Scientist: A tryptophan flanked by lysines and arginines marks the binding site on RelE, a bacterial addiction module toxin.

The target sequence is: MRVIKFYRTKTGNCPVEDFLQSLPDKQSKKVAWTLRVVRDLEQVPAQYLKKLKSTDDIWEVRATLGNNTFRLLGFFDGPKLIVLTSGFAKKTNKVPKQEIETAEERKHDYYRRKEQ

The starting antibody Fv is: VH: EVQLVESGGGLVQPGGSLRLSCAASGFTFSNFAMNWVRQAPGKGLEWVGEIFFKDLSYTTHYAESVKGRFTISRDDSKNSLYLQMNSLKTEDTAVYYCARDGQEFPPGGSESERDAPWGQGTTVTVSS VL: DIVMTQTPLSLSVTPGQPASISCKSSQSIAYSDDDAALNWVLQKPGQSPQRLIYEVSNRDSGVPDRFSGSGSGTDFTLKISRVEAEDVGVYYCMQDWDRITFGQGTKLEIK

Computed backbone of the complex, before any changes:
């Protein structure tokens, strides 16, 4: 069993919460269900959680409802803590470069502040 | 057997407050989103608001007609849903139902569509 | 808010005859071409509402197969193939895509 944590900015904003609140209720519930899959399964199927190649160890949580795909980026802080940095609902197969850059910037900010 | 039982309705003057409760039994309450729905005398159904489960930070949403006056809360340890109604108006007069979302989201990632039960309702009358 | 519009608002039907109720949403509530967050709810006289159909066409447990739902996009239909006396009440379409909303209701009566 893992712990899922949402990254917060220095001012206390939470991009993942903002993303979830931007979705219709039905989609938000499906994302929450997918996070339970990632939290609770000993071995998470790759369709729900996968490491992104050519990144600073950024991982993607992927939720699907009908024709729509929702992607949440994050990273592991140790073997069981996942910190989610951002979410988006783009149709492209590849994660946009800007989203990866944002996730990596938030990862660095997370560790910088954790060490204080 | 799945049951939802509302209580706390009554007669109250405009500007007053009232707190409704909904006691749940026969299912794992924490696995479901919950709703309040009301029905004014001789009228149709009107959604009042919702509260999600823990994974969505118990987020609440409200109909515009009640926003800022009503607050939904839940206590998963007591299998209970609440509706705090403040600054009541005569147009809030209705039967208030609690209703369970049909989708169950249990731990371990298993999901299923269940029945979507409603309680028997509790009557709120806002009158001078 | 997603507005749900039902037609007709009242039906008077001879027992054994079919009935049909139409529901239109103000915007898409579809998951896909074949599926949507559209439900049908019945309130029998003196009773609490009960869901009959979820996700367009799935009957809840104990709902007779004379009830069927169909539709796509923004246009949905509830059909009762042979109306019985126990079917009287008010039928609501209901979307649960975002912030539940109901149609105005269709009162079904027996002639």
């Amino acid at each position: 069993m893992r712990v899922i944590k949402f990254y917060r900015t220095k001012t206390g904003n939470c991009p993942v919460e903002d993303f979830l609140q931007s979705l219709p209720d039905k989609q938000s519930k499906k994302v929450a269900w997918t996070l339970r899959v990632v939290r609770d399964l000993e071995q998470v199927p790759a369709q729900y959680l996968k490491k992104l190649k050519s990144t600073d160890d950024i991982w993607e949580v992927r939720a699907t409802l009908g024709n729509n795909t929702f992607r949440l980026l994050g990273f592991f802080d140790g073997p069981k803590l996942i910190v989610l940095t951002s979410g988006f609902a783009k149709k492209t197969n590849k994660v946009p470069k800007q989203e990866i850059e944002t996730a990596e910037e938030r990862k660095h900010d997370y560790y910088r502040r954790k060490e204080q | 057997e799945v049951q939802l039982v509302e209580s706390g309705g009554g007669l109250v003057q405009p500007g007053g407050s009232l707190r409704l409760s909904c006691a749940a039994s026969g299912f794992t309450f924490s696995n479901f989103a919950m709703n309040w729905v009301r029905q004014a005398p001789g009228k149709g159904l009107e959604w009042v608001g919702e509260i999600f489960f823990k994974d969505l930070s118990y987020t609440t949403h409200y109909a515009e007609s009640v926003k800022g006056r009503f607050t939904i809360s839940r206590d998963d340890s007591k299998n209970s849903l609440y509706l705090q109604m403040n600054s009541l108006k005569t147009e809030d007069t209705a039967v208030y139902y609690c209703a369970r979302d049909g989708q169950e989201f249990p731990p371990g990632g298993s999901e299923s569509e269940r029945d979507a039960p409603w309680g028997q309702g509790t009557t709120v009358t806002v009158s001078s | 808010d997603i507005v749900m519009t039902q037609t007709p608002l009242s039906l008077s039907v001879t027992p054994g005859q079919p009935a049909s109720i139409s529901c239109k949403s103000s915007q898409s509530i579809a998951y896909s071409d074949d599926d949507a967050a559209l439900n049908w709810v019945l309130q029998k006289p003196g009773q609490s509402p009960q869901r009959l159909i979820y996700e367009v066409s799935n009957r809840d447990s104990g709902v007779p197969d004379r009830f069927s739902g169909s539709g796509s996009g923004t246009d949905f239909t509830l059909k009762i193939s042979r109306v019985e006396a126990e079917d009287v009440g008010v039928y609501y379409c209901m979307q649960d895509w975002d912030r539940i909303t109901f149609g105005q209701g269709t009162k079904l009566e027996i002639k």

Colleague: Every structure here is computed rather than measured, as is every verdict on whether binding rises, falls or holds. H: and L: mark the antibody's heavy and light chains, each numbered sequentially, and target residues have no prefix. The starting Fv is our first baseline.

Scientist: What do L:D96Y and L:W97V do together?

Colleague: Computed binding goes down sharply. In the baseline, L:D96 forms a salt bridge with K26, and L:W97 lies against P24, K26 and Q27. The mutant has no reliable placement, and either mutation could be responsible.

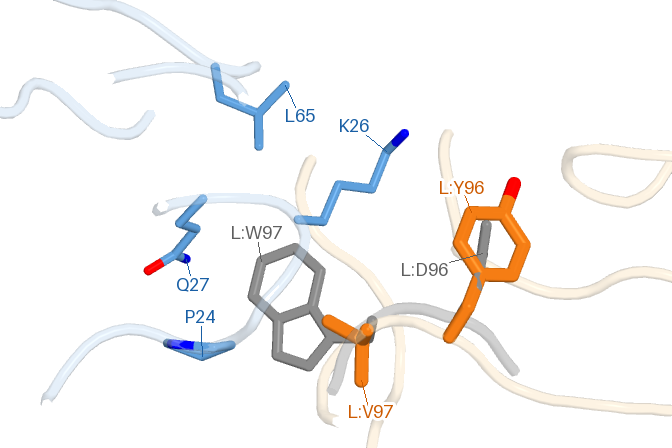
L:D96Y and L:W97V near P24, K26 and Q27, with old side chains gray, new ones orange and target residues blue. Each close-up shows one of several predicted models, with close polar atoms joined by dashes; some don't hold up in repeat predictions, and the text doesn't count them.

Scientist: What about L:Y31F?

Colleague: The modelled interaction holds about steady. Phenylalanine loses the hydrogen bond to K26 but still rests on K26 and L65 and keeps the backbone bond with N67. The hydroxyl seems dispensable, though the baseline retains tyrosine.

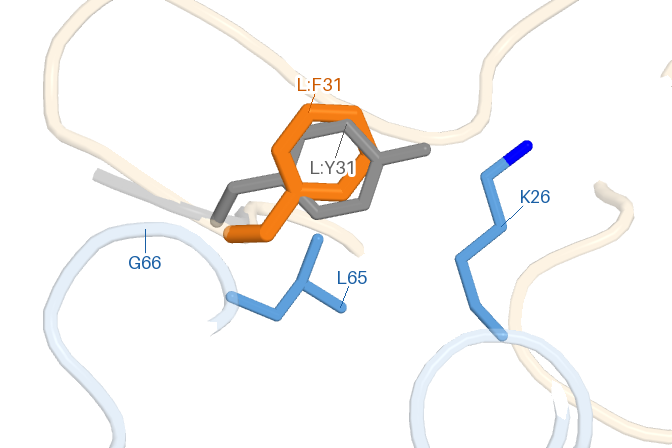
L:Y31F beside K26, L65 and G66.

Scientist: And L:D96E?

Colleague: Computed binding is essentially unchanged, and aspartate stays. The longer acid gives up the K26 salt bridge and only grazes D25 and K26, which suggests that this bridge is not essential.

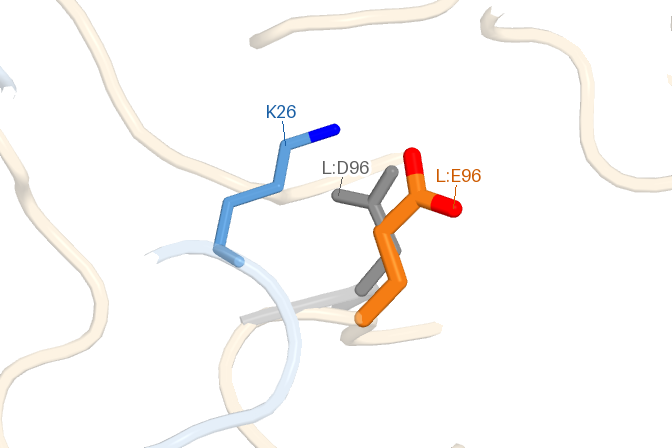
L:D96E beside K26.

Scientist: How does H:E111K fare with L:D98L?

Colleague: The modelled interaction gets far weaker. H:E111 normally pairs with K30, which a lysine might repel, while L:D98 touches P24 and hydrogen-bonds to the D25 backbone. The mutant's position is uncertain, and the two effects cannot be separated.

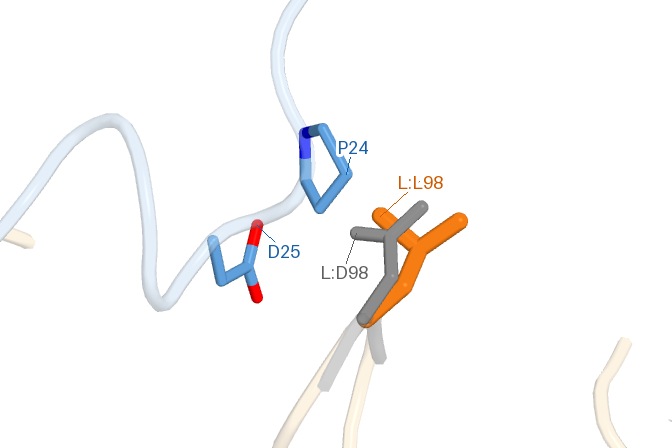
L:D98L near P24 and D25.

Scientist: Suppose L:Y31W comes with L:W97K?

Colleague: Computed binding drops a long way. Both original rings lie against K26, so a bulkier ring might crowd it and a new positive charge might repel it. There is no dependable bound structure to check either idea.

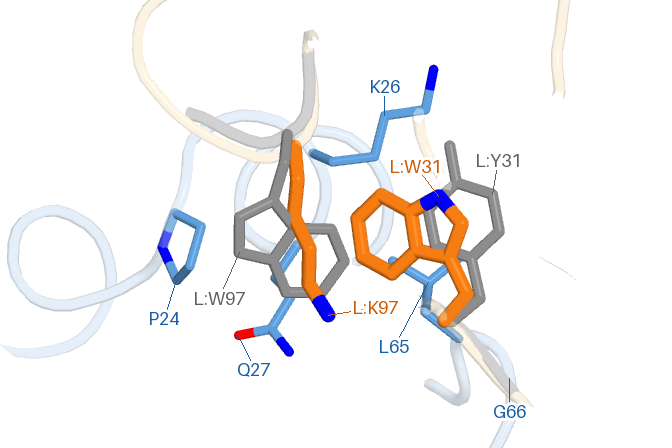
L:Y31W and L:W97K, overlaid on the earlier design's pose, near P24, K26, Q27 and L65.

Scientist: What does L:W97S do alone?

Colleague: It weakens the modelled interaction, and the binding geometry becomes unclear. Serine probably cannot replace the broad surface that tryptophan lays over P24, K26 and Q27.

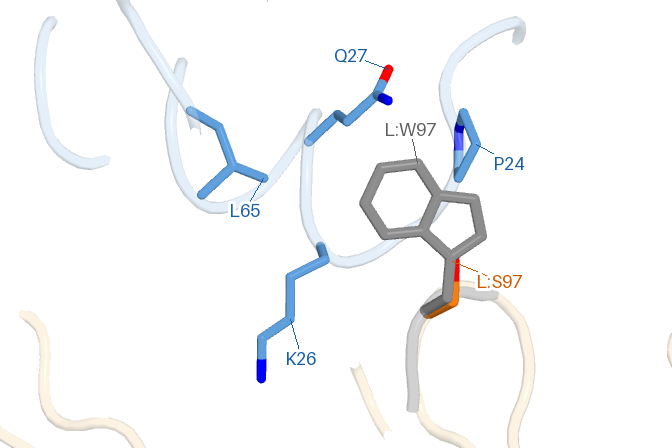
L:W97S near P24, K26 and Q27.

Scientist: What about H:F53G combined with L:D96R?

Colleague: The modelled interaction gets much weaker. Glycine removes the ring that rests on A32, and arginine puts a positive charge where L:D96 pairs with K26, so it might repel that lysine. How this mutant sits on the target is uncertain, and neither mutation can be singled out.

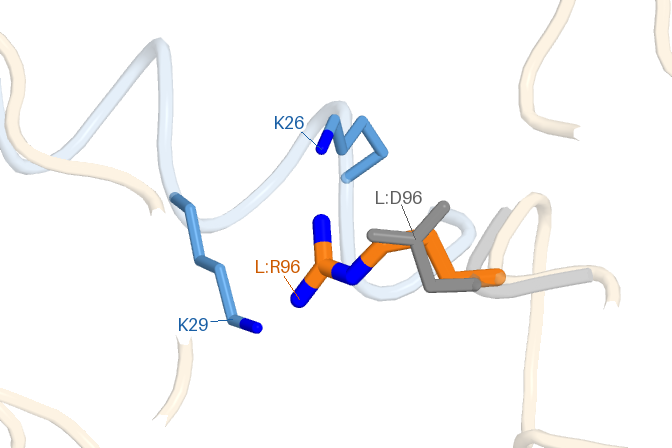
L:D96R, overlaid on the earlier design's pose, near K26 and K29.

Scientist: And L:W97G?

Colleague: Computed binding goes down here too, with no trustworthy placement. Glycine could in principle make the same backbone hydrogen bonds to D25 and K26 as tryptophan, so the missing ring is the likely cause, as with serine.

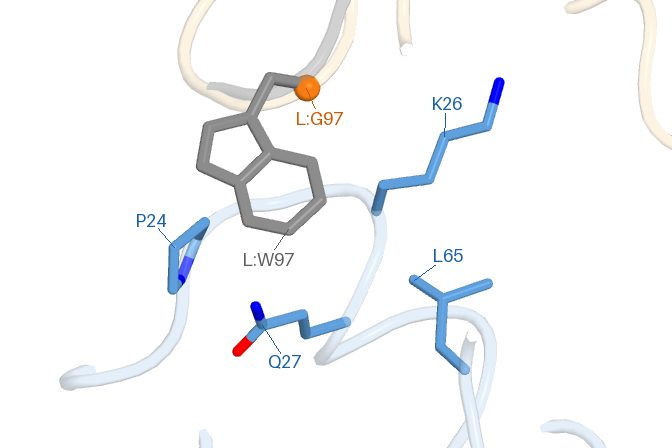
L:W97G near P24, K26 and Q27.

Scientist: What happens with H:P106D and H:E111F?

Colleague: The modelled interaction gets far stronger, and this mutant becomes the baseline. H:F111 trades the K30 salt bridge for packing across K29, K30 and W33. Lysines have long hydrocarbon stems, which plausibly suit an aromatic ring. Position H:106 only brushes the target, at R36 before and W33 after. Elsewhere, H:E113 gains a salt bridge to K26 as L:Y31 loses its hydrogen bond there.

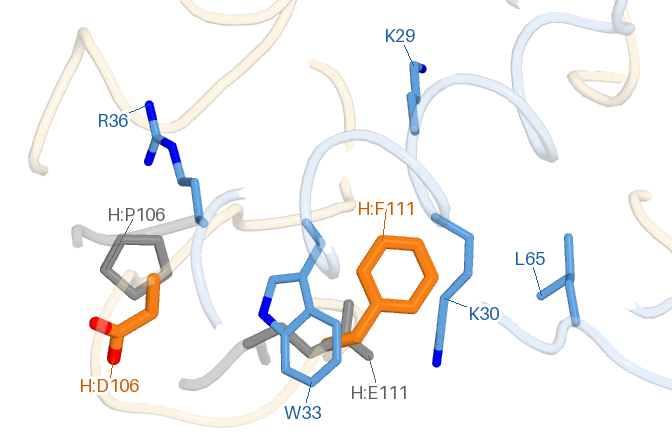
H:P106D and H:E111F near K29, K30, W33 and R36.

Scientist: What if H:F111E restores the glutamate, leaving H:D106 in place?

Colleague: Computed binding goes down, so phenylalanine stays. The K30 salt bridge returns, but this position stops packing against K29 and W33, and H:E113 lets go of K26. This single mutation isolates a contribution from the ring.

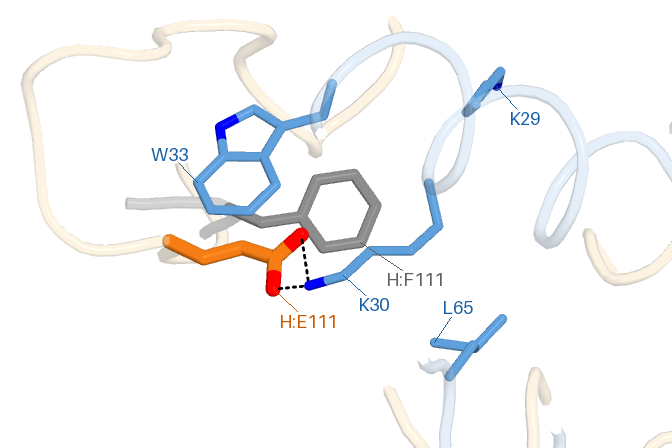
H:F111E near K29, K30 and W33.

Scientist: How about H:D55F?

Colleague: Computed binding goes up, giving a new baseline. Aspartate forms salt bridges with R36 and R39, whereas phenylalanine settles against A32 and L35. Covering that nonpolar patch is apparently worth more than charge pairs that must compete with water.

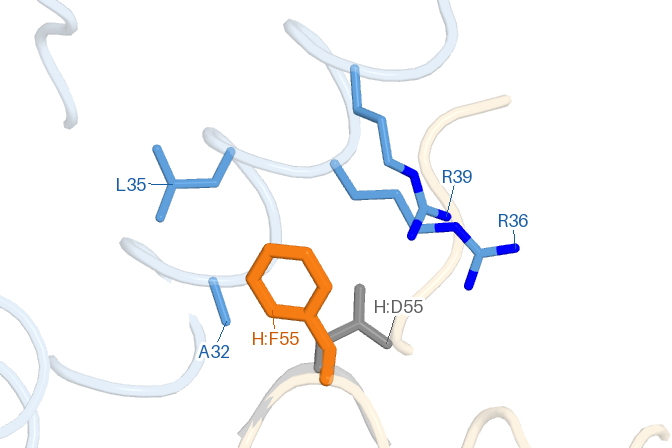
H:D55F near A32, L35, R36 and R39.

Scientist: And H:F52R with H:D106P?

Colleague: The modelled interaction becomes much weaker. The mutant gives up the H:F52 ring against D25 and K29, along with H:D106, which has a backbone hydrogen bond to W33. It cannot be placed with confidence, so the contacts leave the cause open.

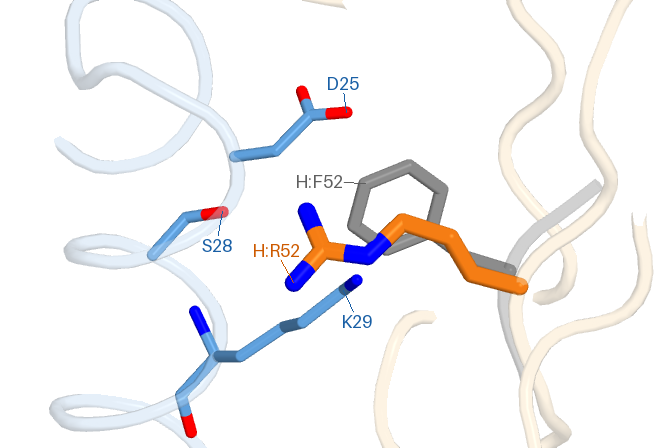
H:F52R, overlaid on the earlier design's pose, near D25, S28 and K29.

Scientist: What comes of H:F111G plus L:D96W?

Colleague: Computed binding falls steeply. Glycine merely skims W33, where phenylalanine covers K29, K30, W33 and L65. L:W96 leans on K26 without a salt bridge, and L:E55 replaces H:E113 as a partner for that lysine. Losing the H:F111 ring probably matters, but its share is unknown.

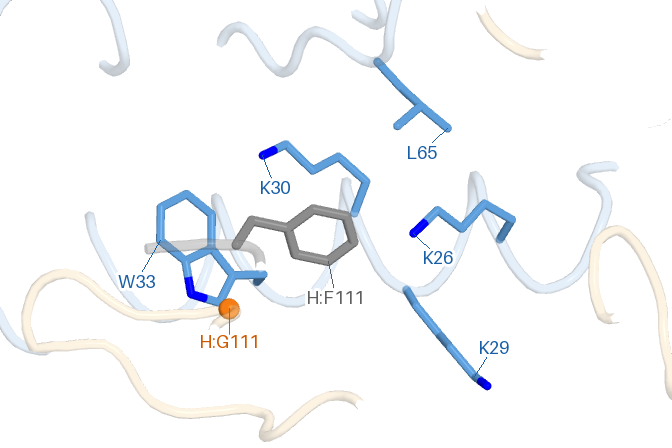
H:F111G near K29, K30, W33 and L65.

Scientist: What about H:F52R with H:F105P?

Colleague: The modelled interaction gets stronger, and both mutations enter the baseline. H:R52 replaces ring packing with a salt bridge to D25 and a hydrogen bond to S28, plausibly useful with the acidic H:E50 and L:D98 near D25. H:P105 hardly reaches W33, whereas phenylalanine lies on A32, W33 and R36. Other contacts shift too: H:N31 engages R36 and R39, H:E50 pairs with K29, H:D106 loses its W33 bond, and H:P107 leaves R36 and D40. Neither mutation earns the credit alone, and the fate of H:F52R evidently depends on its partner.

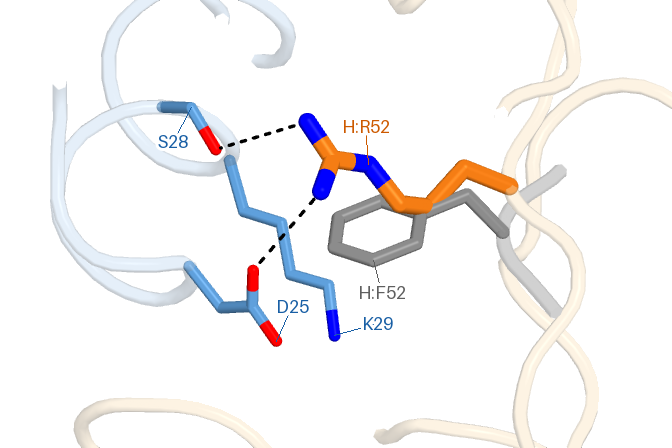
H:F52R near D25, S28 and K29.

Scientist: What does H:L56F do?

Colleague: Computed binding goes down. Both side chains touch S28, K29 and A32, but only leucine reaches L20. Neighboring H:F55 shifts from I4 and R36 toward F6 and L20, and H:N31 loses its bond to R39. The larger ring seems to disturb the fit around it.

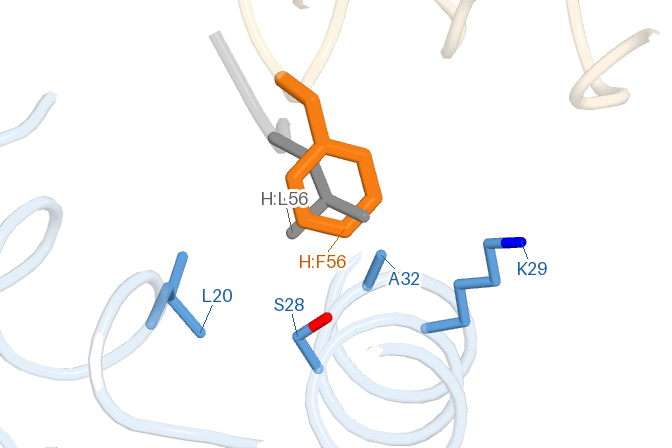
H:L56F near L20, S28, K29 and A32.

Scientist: And H:L56F together with H:S57H?

Colleague: The modelled interaction is far weaker than the baseline's. The same contacts are lost as with H:L56F alone, and histidine keeps serine's hydrogen bond to E17 but not its close packing. The steeper drop suggests that histidine adds a cost, at least beside H:F56.

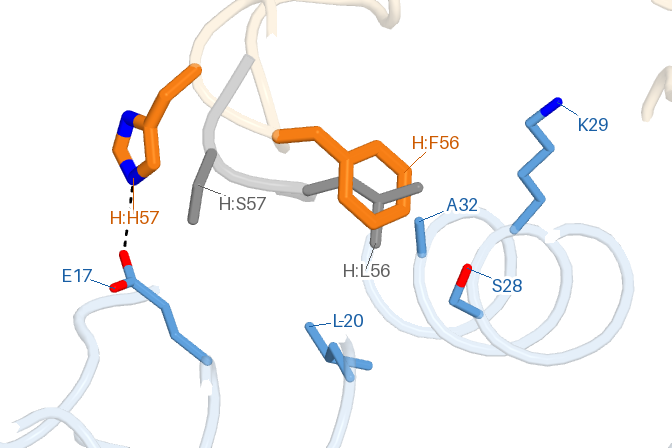
H:L56F and H:S57H near E17, L20, S28, K29 and A32.

Scientist: How do H:E104D and H:D106P fare?

Colleague: Computed binding stays about level, so the baseline stands. H:D104 keeps the K30 salt bridge and the backbone bond to W33, but loses the W33 packing and the bond to R36. H:P106 swaps an R36 salt bridge for packing against W33 and R36 and removes a negative charge near D40, while H:T59 meets Q21. Gains and losses may cancel.

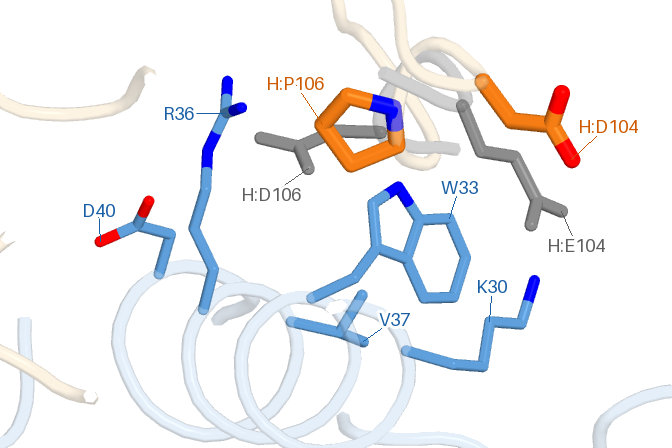
H:E104D and H:D106P near K30, W33, R36 and D40.

Scientist: Which design ranks highest overall?

Colleague: The one carrying H:F52R, H:D55F, H:F105P, H:P106D and H:E111F. Its interface is confidently predicted, and its computed binding is far above that of the start.

Its sequence is: VH: EVQLVESGGGLVQPGGSLRLSCAASGFTFSNFAMNWVRQAPGKGLEWVGEIRFKFLSYTTHYAESVKGRFTISRDDSKNSLYLQMNSLKTEDTAVYYCARDGQEPDPGGSFSERDAPWGQGTTVTVSS VL: DIVMTQTPLSLSVTPGQPASISCKSSQSIAYSDDDAALNWVLQKPGQSPQRLIYEVSNRDSGVPDRFSGSGSGTDFTLKISRVEAEDVGVYYCMQDWDRITFGQGTKLEIK

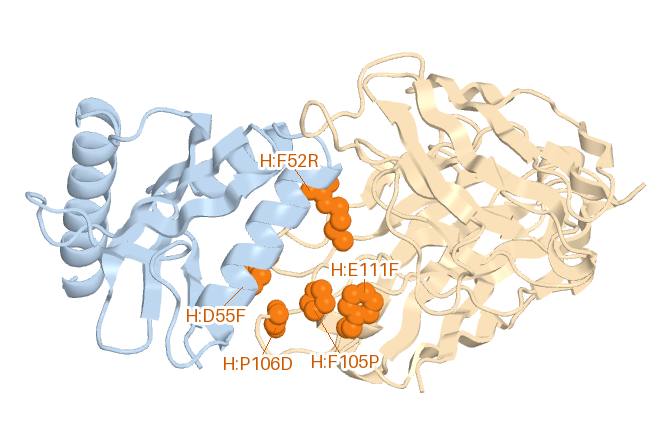
The final complex, with the target pale blue, the binder pale orange and side chains that differ from the start as orange spheres.

Scientist: So what does this target want from a binder?

Colleague: The predictions favor nonpolar packing despite the site's many charges: tryptophan at L:97 over P24, K26 and Q27, phenylalanine at H:55 by L35, and leucine at H:56 reaching L20, with a small serine at H:57 beside E17. They also prefer phenylalanine to glutamate at H:111, although that ring is no longer a clear contact in the final complex.

Around these, the favored design matches charges, with H:R52 facing D25 when accompanied by H:P105, and acids facing K26, K29, K30 and R36. L:31 accepts tyrosine or phenylalanine, and L:96 either acid. The predictions argue against shrinking L:W97 or putting rings at H:56 and H:57. Bulky or positive residues at L:96 also look risky, though that evidence comes only from paired mutations.